# Design review: a minibinder against a Fulvivirga adhesin head GIN domain protein

The target is the putative auto-transporter adhesin head GIN domain-containing protein from Fulvivirga.

Target sequence: MKPTAIILTALILFTMLTGCDSYKQERGNGNIMEQERAVDNFSKVQVSGNFEVYLKKSDSPGLIITTDENLHEFIEVKQKGDVLEVKSDRTLKSREGVKLLIEFTELTAISSSGASVIESEDVITGDYLRLEMSGAGAIDLSVDLKALKVNVSGAGAVELRGNVTEQNIQMSGAGGLDAKRLVSKKCKIEISGVGGASLNVKEALDASVSGVGGITYRGNPAQVKTNISGLGTITREEDAAEDEEV

Starting binder sequence: NRPLTPFEQFLGVEGAKRVHRHVELALEFAEKMLELRAEARAAGGDPEKGAEIIRKADEAFREYLEALRAS

Predicted starting complex, target first:
């Protein structure tokens, strides 16, 4: 049964990996228009579609969509509790892209299940942030947090910078994580998919590779726990450089 | 002479173009990583093939990051 289970898992990941089905396609008309959507308070953002997302810290919640005039009607905005969801069940083809400016007061979760890029110039502060990427694309953020949880089950890139007390990273998809500029006191990372991560850890590292990947870290944590049961490496940058000088 | 969008006001016109190009780079990188995952499954735990896949993944990610920063 193992071969059948492996094949089935691979097929499920493959079909979910683009995060964007081509069931129905809508082509933009070239007339770029913006639309402000009224939104209530939220602390969690979920995007499902092919969006260019920009997060901006503000005193009040907001959402502005900039894209082709005729594409706006296919972008659905829903709110349930503290979750702001922006989605489309269509593939939106736009030369200028489908741009979302999301104005937040506080954030505790960001999830992407489509073909999206999520960026911010603002530092996201708070006690906790969860990042989930189950689609294709990228997340690029500056943070100052007590706890950060990162889950990459899709395909793409995560770039992080700033400071966290602790972080927990799970990479079961196909991607790369660059957190060399994210100073972390405690870090737990598990790679069960394909890819690699670069880290910066001050006090404690718990690193595991059961898939195919490499973990590189900076720093001199007093506590280091490693487990490689797959195909990969866990390497401290400073040690690799010193070995070559002998 | 058109008024700038809020997106362009926040990032500038060139910043808005940069974000759009970042999407293209991210999707290209994601596609490469999907191909490498397929190779990893086919490798069936072969250590030499695994090491090659890791090198390819690392190179693809470095190229992606360099392209982002050059943009």
């Amino acid at each position: 049964m193992k071969p059948t289970a492996i094949i089935l898992t691979a097929l499920i990941l493959f079909t979910m990996l683009t995060g964007c089905d081509s069931y129905k396609q809508e082509r933009g008309n070239g007339n770029i228009m913006e639309q402000e959507r009224a939104v209530d308070n939220f602390s969690k953002v979920q995007v499902s579609g092919n969006f260019e997302v920009y997060l901006k810290k503000s005193d009040s919640p907001g959402l502005i969509i900039t894209t082709d005039e005729n594409l706006h009607e296919f972008i659905e905005v829903k709110q349930k509790g503290d979750v702001l969801e922006v989605k489309s069940d269509r593939t939106l083809k736009s030369r200028e892209g489908v741009k979302l400016l999301i104005e937040f007061t506080e954030l505790t979760a960001i999830s992407s299940s489509g073909a999206s890029v999520i960026e911010s110039e603002d530092v996201i502060t708070g006690d906790y942030l969860r990042l989930e990427m189950s689609g294709a694309g990228a997340i690029d953020l500056s943070v100052d947090l007590k706890a950060l949880k990162v889950n990459v089950s899709g395909a793409g890139a995560v770039e992080l910078r700033g400071n966290v007390t602790e972080q927990n990273i799970q990479m079961s998809g196909a991607g790369g994580l660059d957190a060399k500029r994210l100073v972390s006191k405690k870090c737990k990372i598990e790679i069960s998919g394909v890819g690699g991560a670069s880290l910066n850890v001050k006090e404690a590292l718990d690193a595991s590779v059961s898939g195919v990947g490499g973990i590189t870290y900076r720093g001199n944590p007093a506590q280091v726990k490693t487990n490689i049961s797959g195909l990969g490496t866990i390497t401290r940058e400073e040690d690799a450089a010193e070995d070559e000088e002998v | 002479n058109r008024p700038l969008t809020p997106f362009e006001q926040f990032l500038g016109v060139e910043g808005a173009k940069r974000v759009h190009r970042h999407v293209e780079l991210a999707l290209e990188f994601a596609e490469k990583m999907l191909e490498l995952r397929a190779e990893a499954r086919a490798a069936g735990g072969d250590p030499e093939k695994g090491a090659e896949i890791i090198r390819k993944a690392d190179e693809a990610f470095r190229e992606y990051l360099e392209a982002l920063r050059a943009s």

All structures and outcomes here are computed predictions, not measurements, and real binding may differ.

## Mutant 1: positions 20 and 45

When it comes to H to N at position 20 with G to W at position 45, predicted binding gets worse. The binder's H20 hydrogen-bonds to target E52 and the backbone of R95, whereas the shorter N20 only grazes that area. Binder W45 adds loop packing against target G230 and L231. The lost hydrogen bonds probably outweigh this gain, though neither mutation is tested alone. The starting design remains the template, the best design so far.

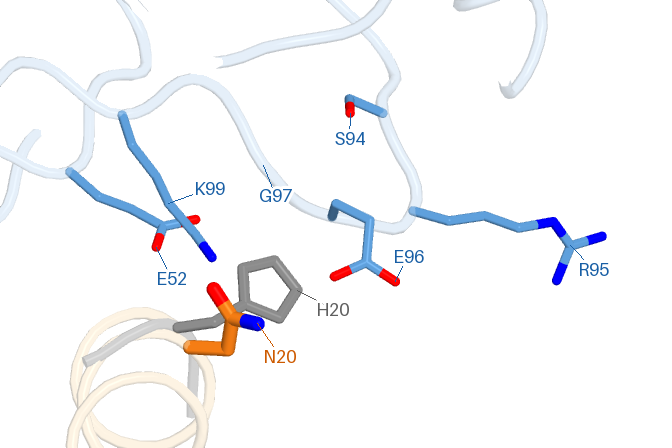
H to N at position 20, with the old side chain gray, the new one orange and target residues, including E52, R95 and E96, blue. In every panel, a dashed line is a polar contact in that particular model; only those that persist from model to model count as bonds in the text.

## Mutant 2: position 10

With F to E at position 10 in place, the binder is predicted to bind far better. On helix 1, binder F10 rests against target Y54, K56 and E121. E10 still packs against Y54 and K56, reaches L101 and forms a salt bridge with K56. Pairing the lysine's positive charge while keeping the packing likely explains the gain. This mutant becomes the template.

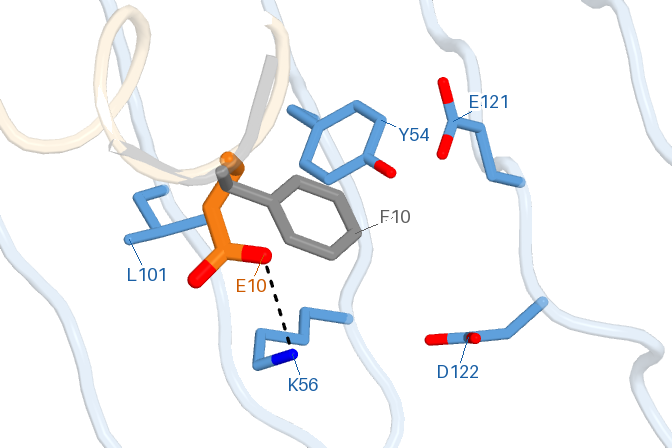
F to E at position 10, near target Y54, K56, L101 and E121.

## Mutant 3: position 7

In the mutant with G replacing F at position 7, the modelled hold on the target is far weaker. Binder F7 covers a strand surface spanning target E52 to Y54 and K99 to L101. With glycine, the binder cannot be placed reliably. Removing the side chain probably costs a hydrophobic anchor and may also loosen helix 1. The template keeps F7.

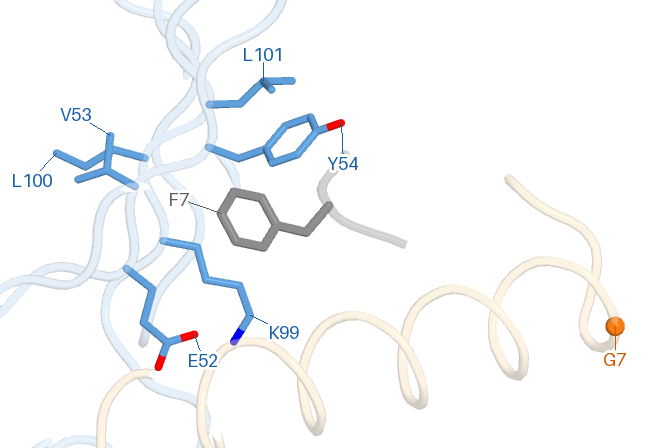
F to G at position 7, laid onto the template's pose, near target Y54, K99 and L101.

## Mutant 4: position 29

If F to M at position 29 is tested, it is expected to fall far behind the template. On helix 2, binder F29 lies across target G156, A157 and G175. M29 misses G175, and the binder's M33 and A40 lose target V194 and V212, respectively. Such small target residues leave a flat surface, which plausibly suits a rigid nonpolar ring better than a flexible chain. F29 stays.

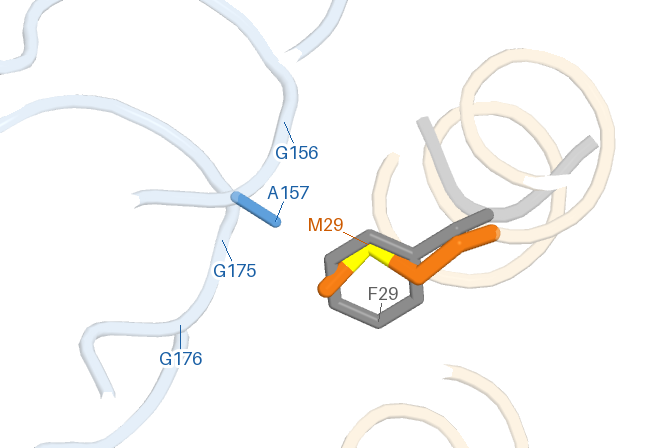
F to M at position 29, near target G156, A157, G175 and G176.

## Mutant 5: positions 6 and 46

Now, with P to S at position 6 and D to S at position 46, predicted binding gets better. Binder P6 sits against target E34 and I64. S6 keeps I64 and hydrogen-bonds to E34 through both side chain and backbone, which proline, lacking a hydroxyl and an amide hydrogen, cannot do. Binder position 46 only brushes target L231 either way. S6 is thus the likelier cause, but it is not isolated. Both mutations enter the template.

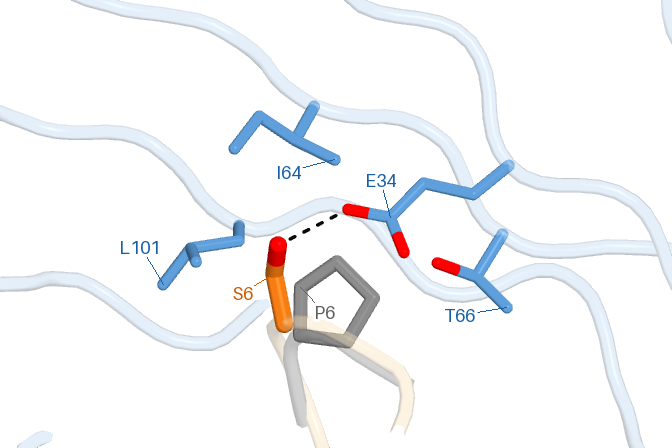
P to S at position 6, near target E34, I64 and T66.

## Mutant 6: position 7

With F to D at position 7 in place, the binder is predicted to bind far worse. The template's F7 packs against target Y54, K99 and L100, while the mutant has no dependable docked arrangement. A short, charged side chain is costly to bury and presumably cannot replace that hydrophobic bulk, echoing the glycine result. The mutation is dropped.

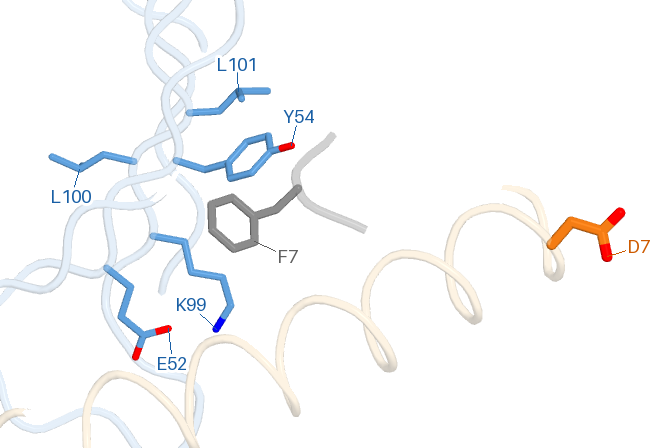
F to D at position 7, laid onto the template's pose, near target Y54, K99 and L100.

## Mutant 7: position 23

In the mutant carrying V to L at position 23, the computed hold on the target is stronger. Binder L23 keeps valine's contacts with target E52 and V117 and adds S116. Nearby, binder V19 gains target E52, and binder A26 gains target A138. Leucine reaches farther and branches farther from the backbone, which may seat helix 2 more snugly. L23 is carried forward.

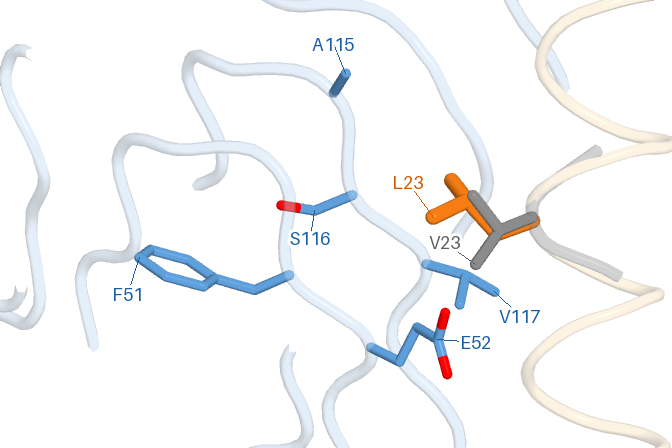
V to L at position 23, near target E52, S116 and V117.

## Mutant 8: positions 23 and 29

Tested together, L to V at position 23 and F to H at position 29 are expected to finish far behind the template. Binder V23 gives up target S116. Binder H29 only skims target G156 and A157, where F29 packs, and loses G175. Valine is already the poorer option at position 23, and the smaller, more polar histidine ring probably deepens the loss. Neither mutation is kept.

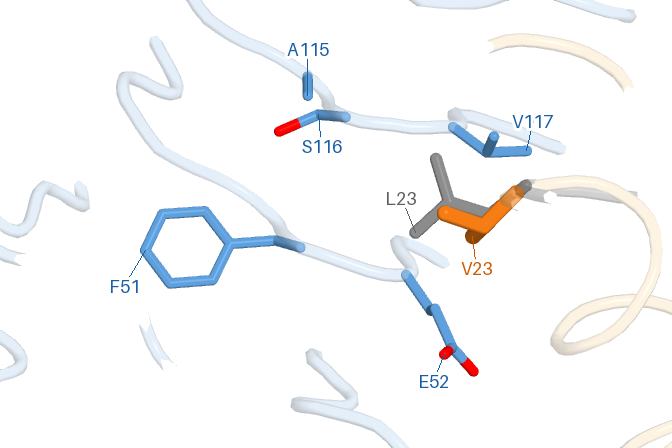
L to V at position 23, near target E52, S116 and V117.

## Mutant 9: positions 7 and 53

As for F to L at position 7 with I to V at position 53, predicted binding stays about where it was. Binder L7 holds target Y54 and K99 but loses L100, and binder E10 slips off target Y54 and L101. Binder V53 meets target V212 as isoleucine does. Position 7 seems to need hydrophobic bulk more than an aromatic ring. The template is unchanged.

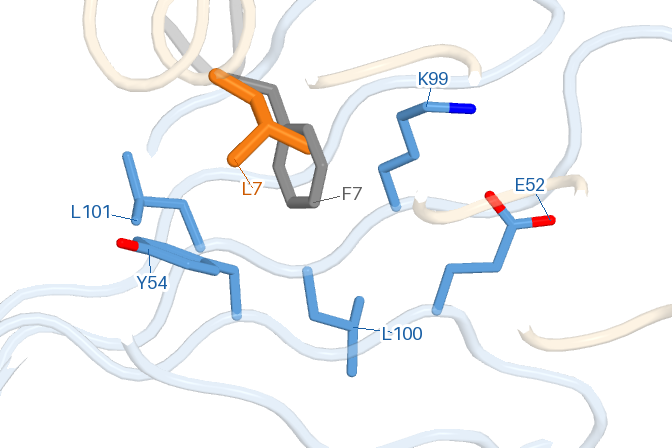
F to L at position 7, near target Y54, K99 and L100.

## Mutant 10: position 61

With F to N at position 61, the binder is modelled as binding less well. On helix 3, binder F61 spans target G176, L177 and D178, whereas N61 hardly reaches G176. Binder V19 also loses target E52. A small polar amide apparently cannot cover this stretch of strand as the ring does, so F61 stays.

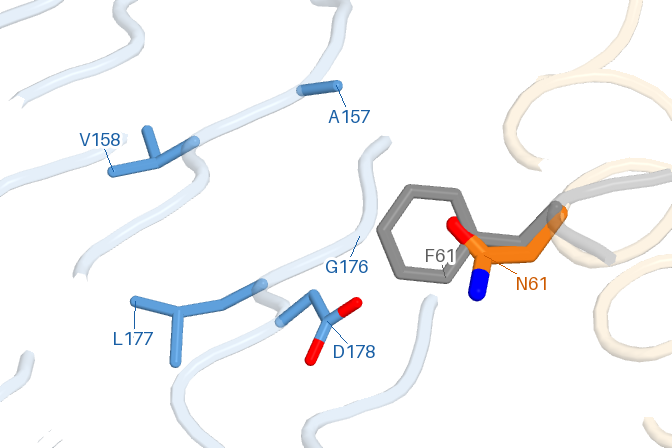
F to N at position 61, near target G176, L177 and D178.

## Mutant 11: positions 4 and 37

In the mutant combining L to P at position 4 and R to Q at position 37, the predicted hold is essentially unchanged. Binder position 4 lies in a loop and makes no lasting target contact with either residue. Binder Q37 packs against target A174 and V194, just as R37 does. A salt bridge appears between binder R69 and target D178 without evident benefit. Neither mutation is adopted.

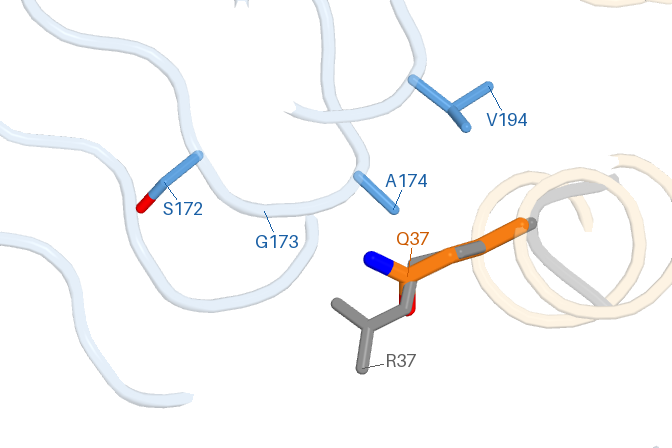
R to Q at position 37, near target A174 and V194.

## Mutant 12: position 37

If R to Q at position 37 is tested alone, it is expected to come out about level with the template. The contacts with target A174 and V194 again persist. These nonpolar partners probably use the carbon stem that arginine and glutamine share, leaving the charge dispensable. The template retains R37.

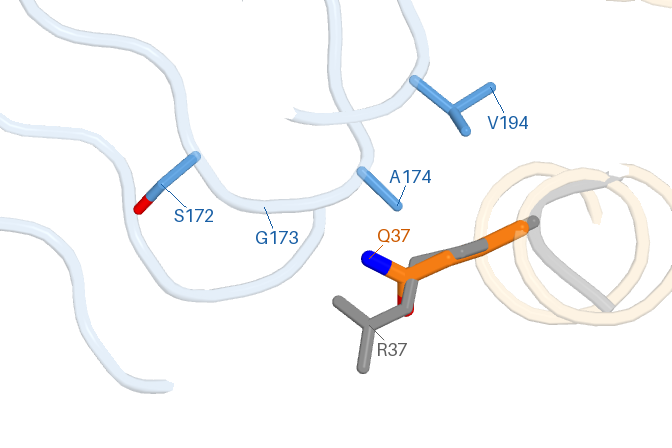
R to Q at position 37, beside target S172, G173, A174 and V194.

## Mutant 13: positions 23 and 24

When it comes to L to I at position 23 with E to R at position 24, modelled binding gets worse. Binder I23 still meets target E52, S116 and V117, but binder V19 and A26 lose the contacts that arrived with leucine. Binder R24 lacks glutamate's faint touch on target I6. Isoleucine branches near the backbone, like valine, and may seat the helix less well, though the charge reversal could also contribute. Both mutations are discarded.

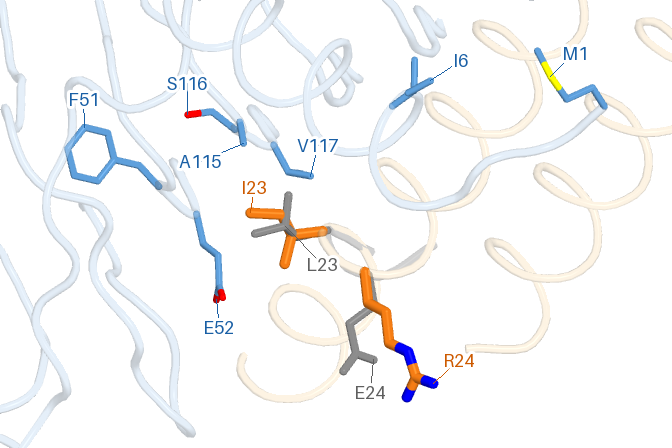
L to I at position 23 and E to R at position 24, near target I6, E52, S116 and V117.

## Mutant 14: positions 5 and 69

With T to G at position 5 and R to D at position 69 in place, the binder is predicted to bind far worse. Binder T5 rests on target T66, while G5 merely grazes target E34. Binder D69 forms a salt bridge with target K180, where R69 has no stable partner. The binder also docks differently, so this bridge belongs to a rearranged interface. Neither mutation can be blamed alone, and the template stands.

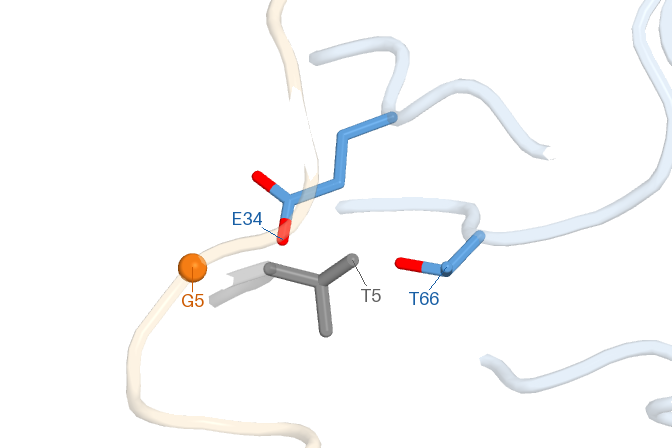
T to G at position 5, near target E34 and T66.

## Mutant 15: position 6

In the mutant with S to Q at position 6, the computed hold on the target is about the same. Binder Q6 trades serine's side-chain hydrogen bond to target E34 for packing, while keeping the backbone hydrogen bond and the contact with target I64. This suggests that the backbone bond matters more than the hydroxyl. S6 remains in the template.

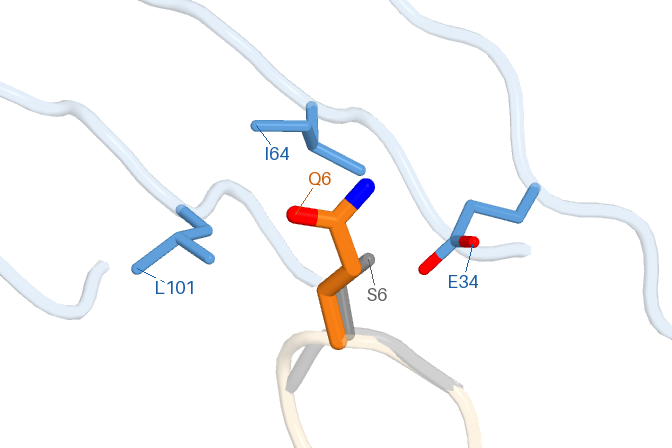
S to Q at position 6, near target E34, I64 and L101.

## Mutant 16: position 69

If R to W at position 69 is tested, it is expected to trail the template. Binder R69 makes no persistent target contact, and W69 only brushes target E159, so the contacts do not explain the loss. A bulky hydrophobic ring may simply be ill suited to this charged edge. R69 stays.

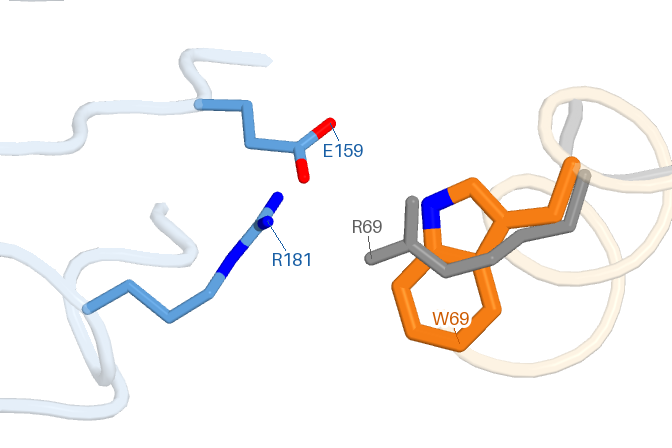
R to W at position 69, near target E159 and R181.

## Mutant 17: position 54

Now, for I to M at position 54, predicted binding stays roughly where it was. Binder M54 keeps isoleucine's contacts with target V212 and G213 and extends to G232 and T233. The wider reach brings no clear gain, perhaps because ordering a flexible methionine offsets the added packing. The template keeps I54.

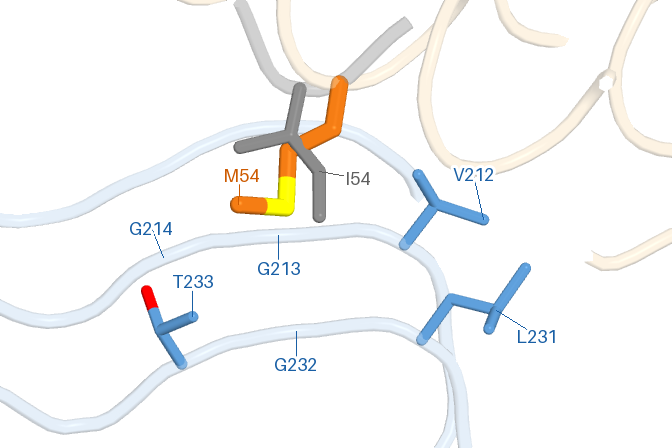
I to M at position 54, near target V212, G213, G232 and T233.

## Mutant 18: positions 16 and 56

With A to S at position 16 and K to R at position 56, the binder is predicted to bind far worse. Binder A16 lightly touches target K99, and S16 instead skims Y54 and E119; binder position 56 has no steady contact either way. The pose shifts: binder S6 loses target I64, and binder E10 leaves target Y54 and L101 and nears the like-charged E121. These changes seem to outweigh a new salt bridge between binder R18 and target D140. The contacts do not reveal which mutation causes the shift, and neither is kept.

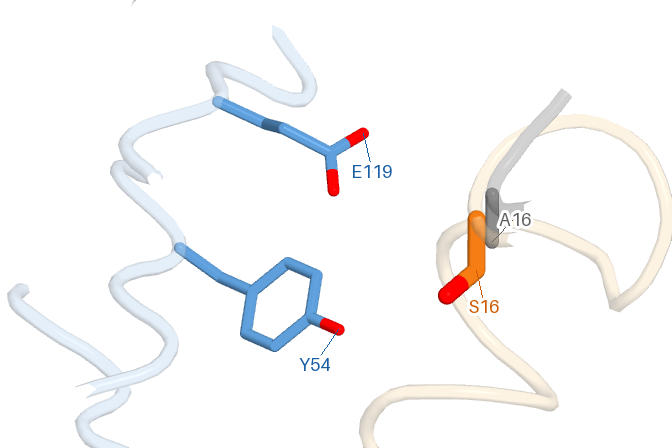
A to S at position 16, with the template laid onto the new pose, near target Y54 and E119.

## The resulting design and what the target favors

The best design overall is mutant 7, predicted to bind far better than the start, with a confidently modelled interface. It carries P to S at position 6, F to E at position 10, V to L at position 23 and D to S at position 46.

Final binder sequence: NRPLTSFEQELGVEGAKRVHRHLELALEFAEKMLELRAEARAAGGSPEKGAEIIRKADEAFREYLEALRAS

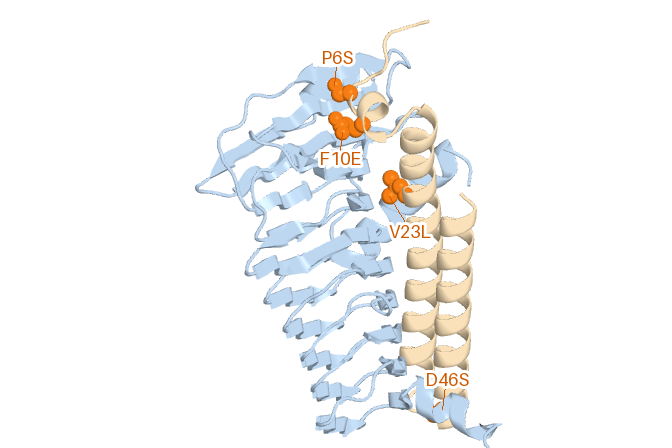
The final complex, with the target pale blue, the binder pale orange and side chains that differ from the start as orange spheres.

On binder helix 1, the predictions favor a bulky hydrophobic residue at position 7 against target Y54 and K99, and glutamate at position 10 to pair with target K56. At position 6, serine and glutamine serve about equally, both offering a backbone hydrogen bond to target E34.

On helices 2 and 3, they favor leucine at position 23 over target E52, S116 and V117, and phenylalanine at positions 29 and 61 on the strands around target G156 and G176. Binder H20 is probably worth preserving for its hydrogen bonds to target E52 and R95. Positions 37, 53 and 54 tolerate substitutes that maintain their packing.

The predictions argue against glycine or aspartate at position 7, flexible or polar replacements for the rings at 29 and 61, branching near the backbone at 23, and tryptophan at 69. Extra contacts at the edges are no assurance of stronger predicted binding, especially when the binder moves from its pose as they form.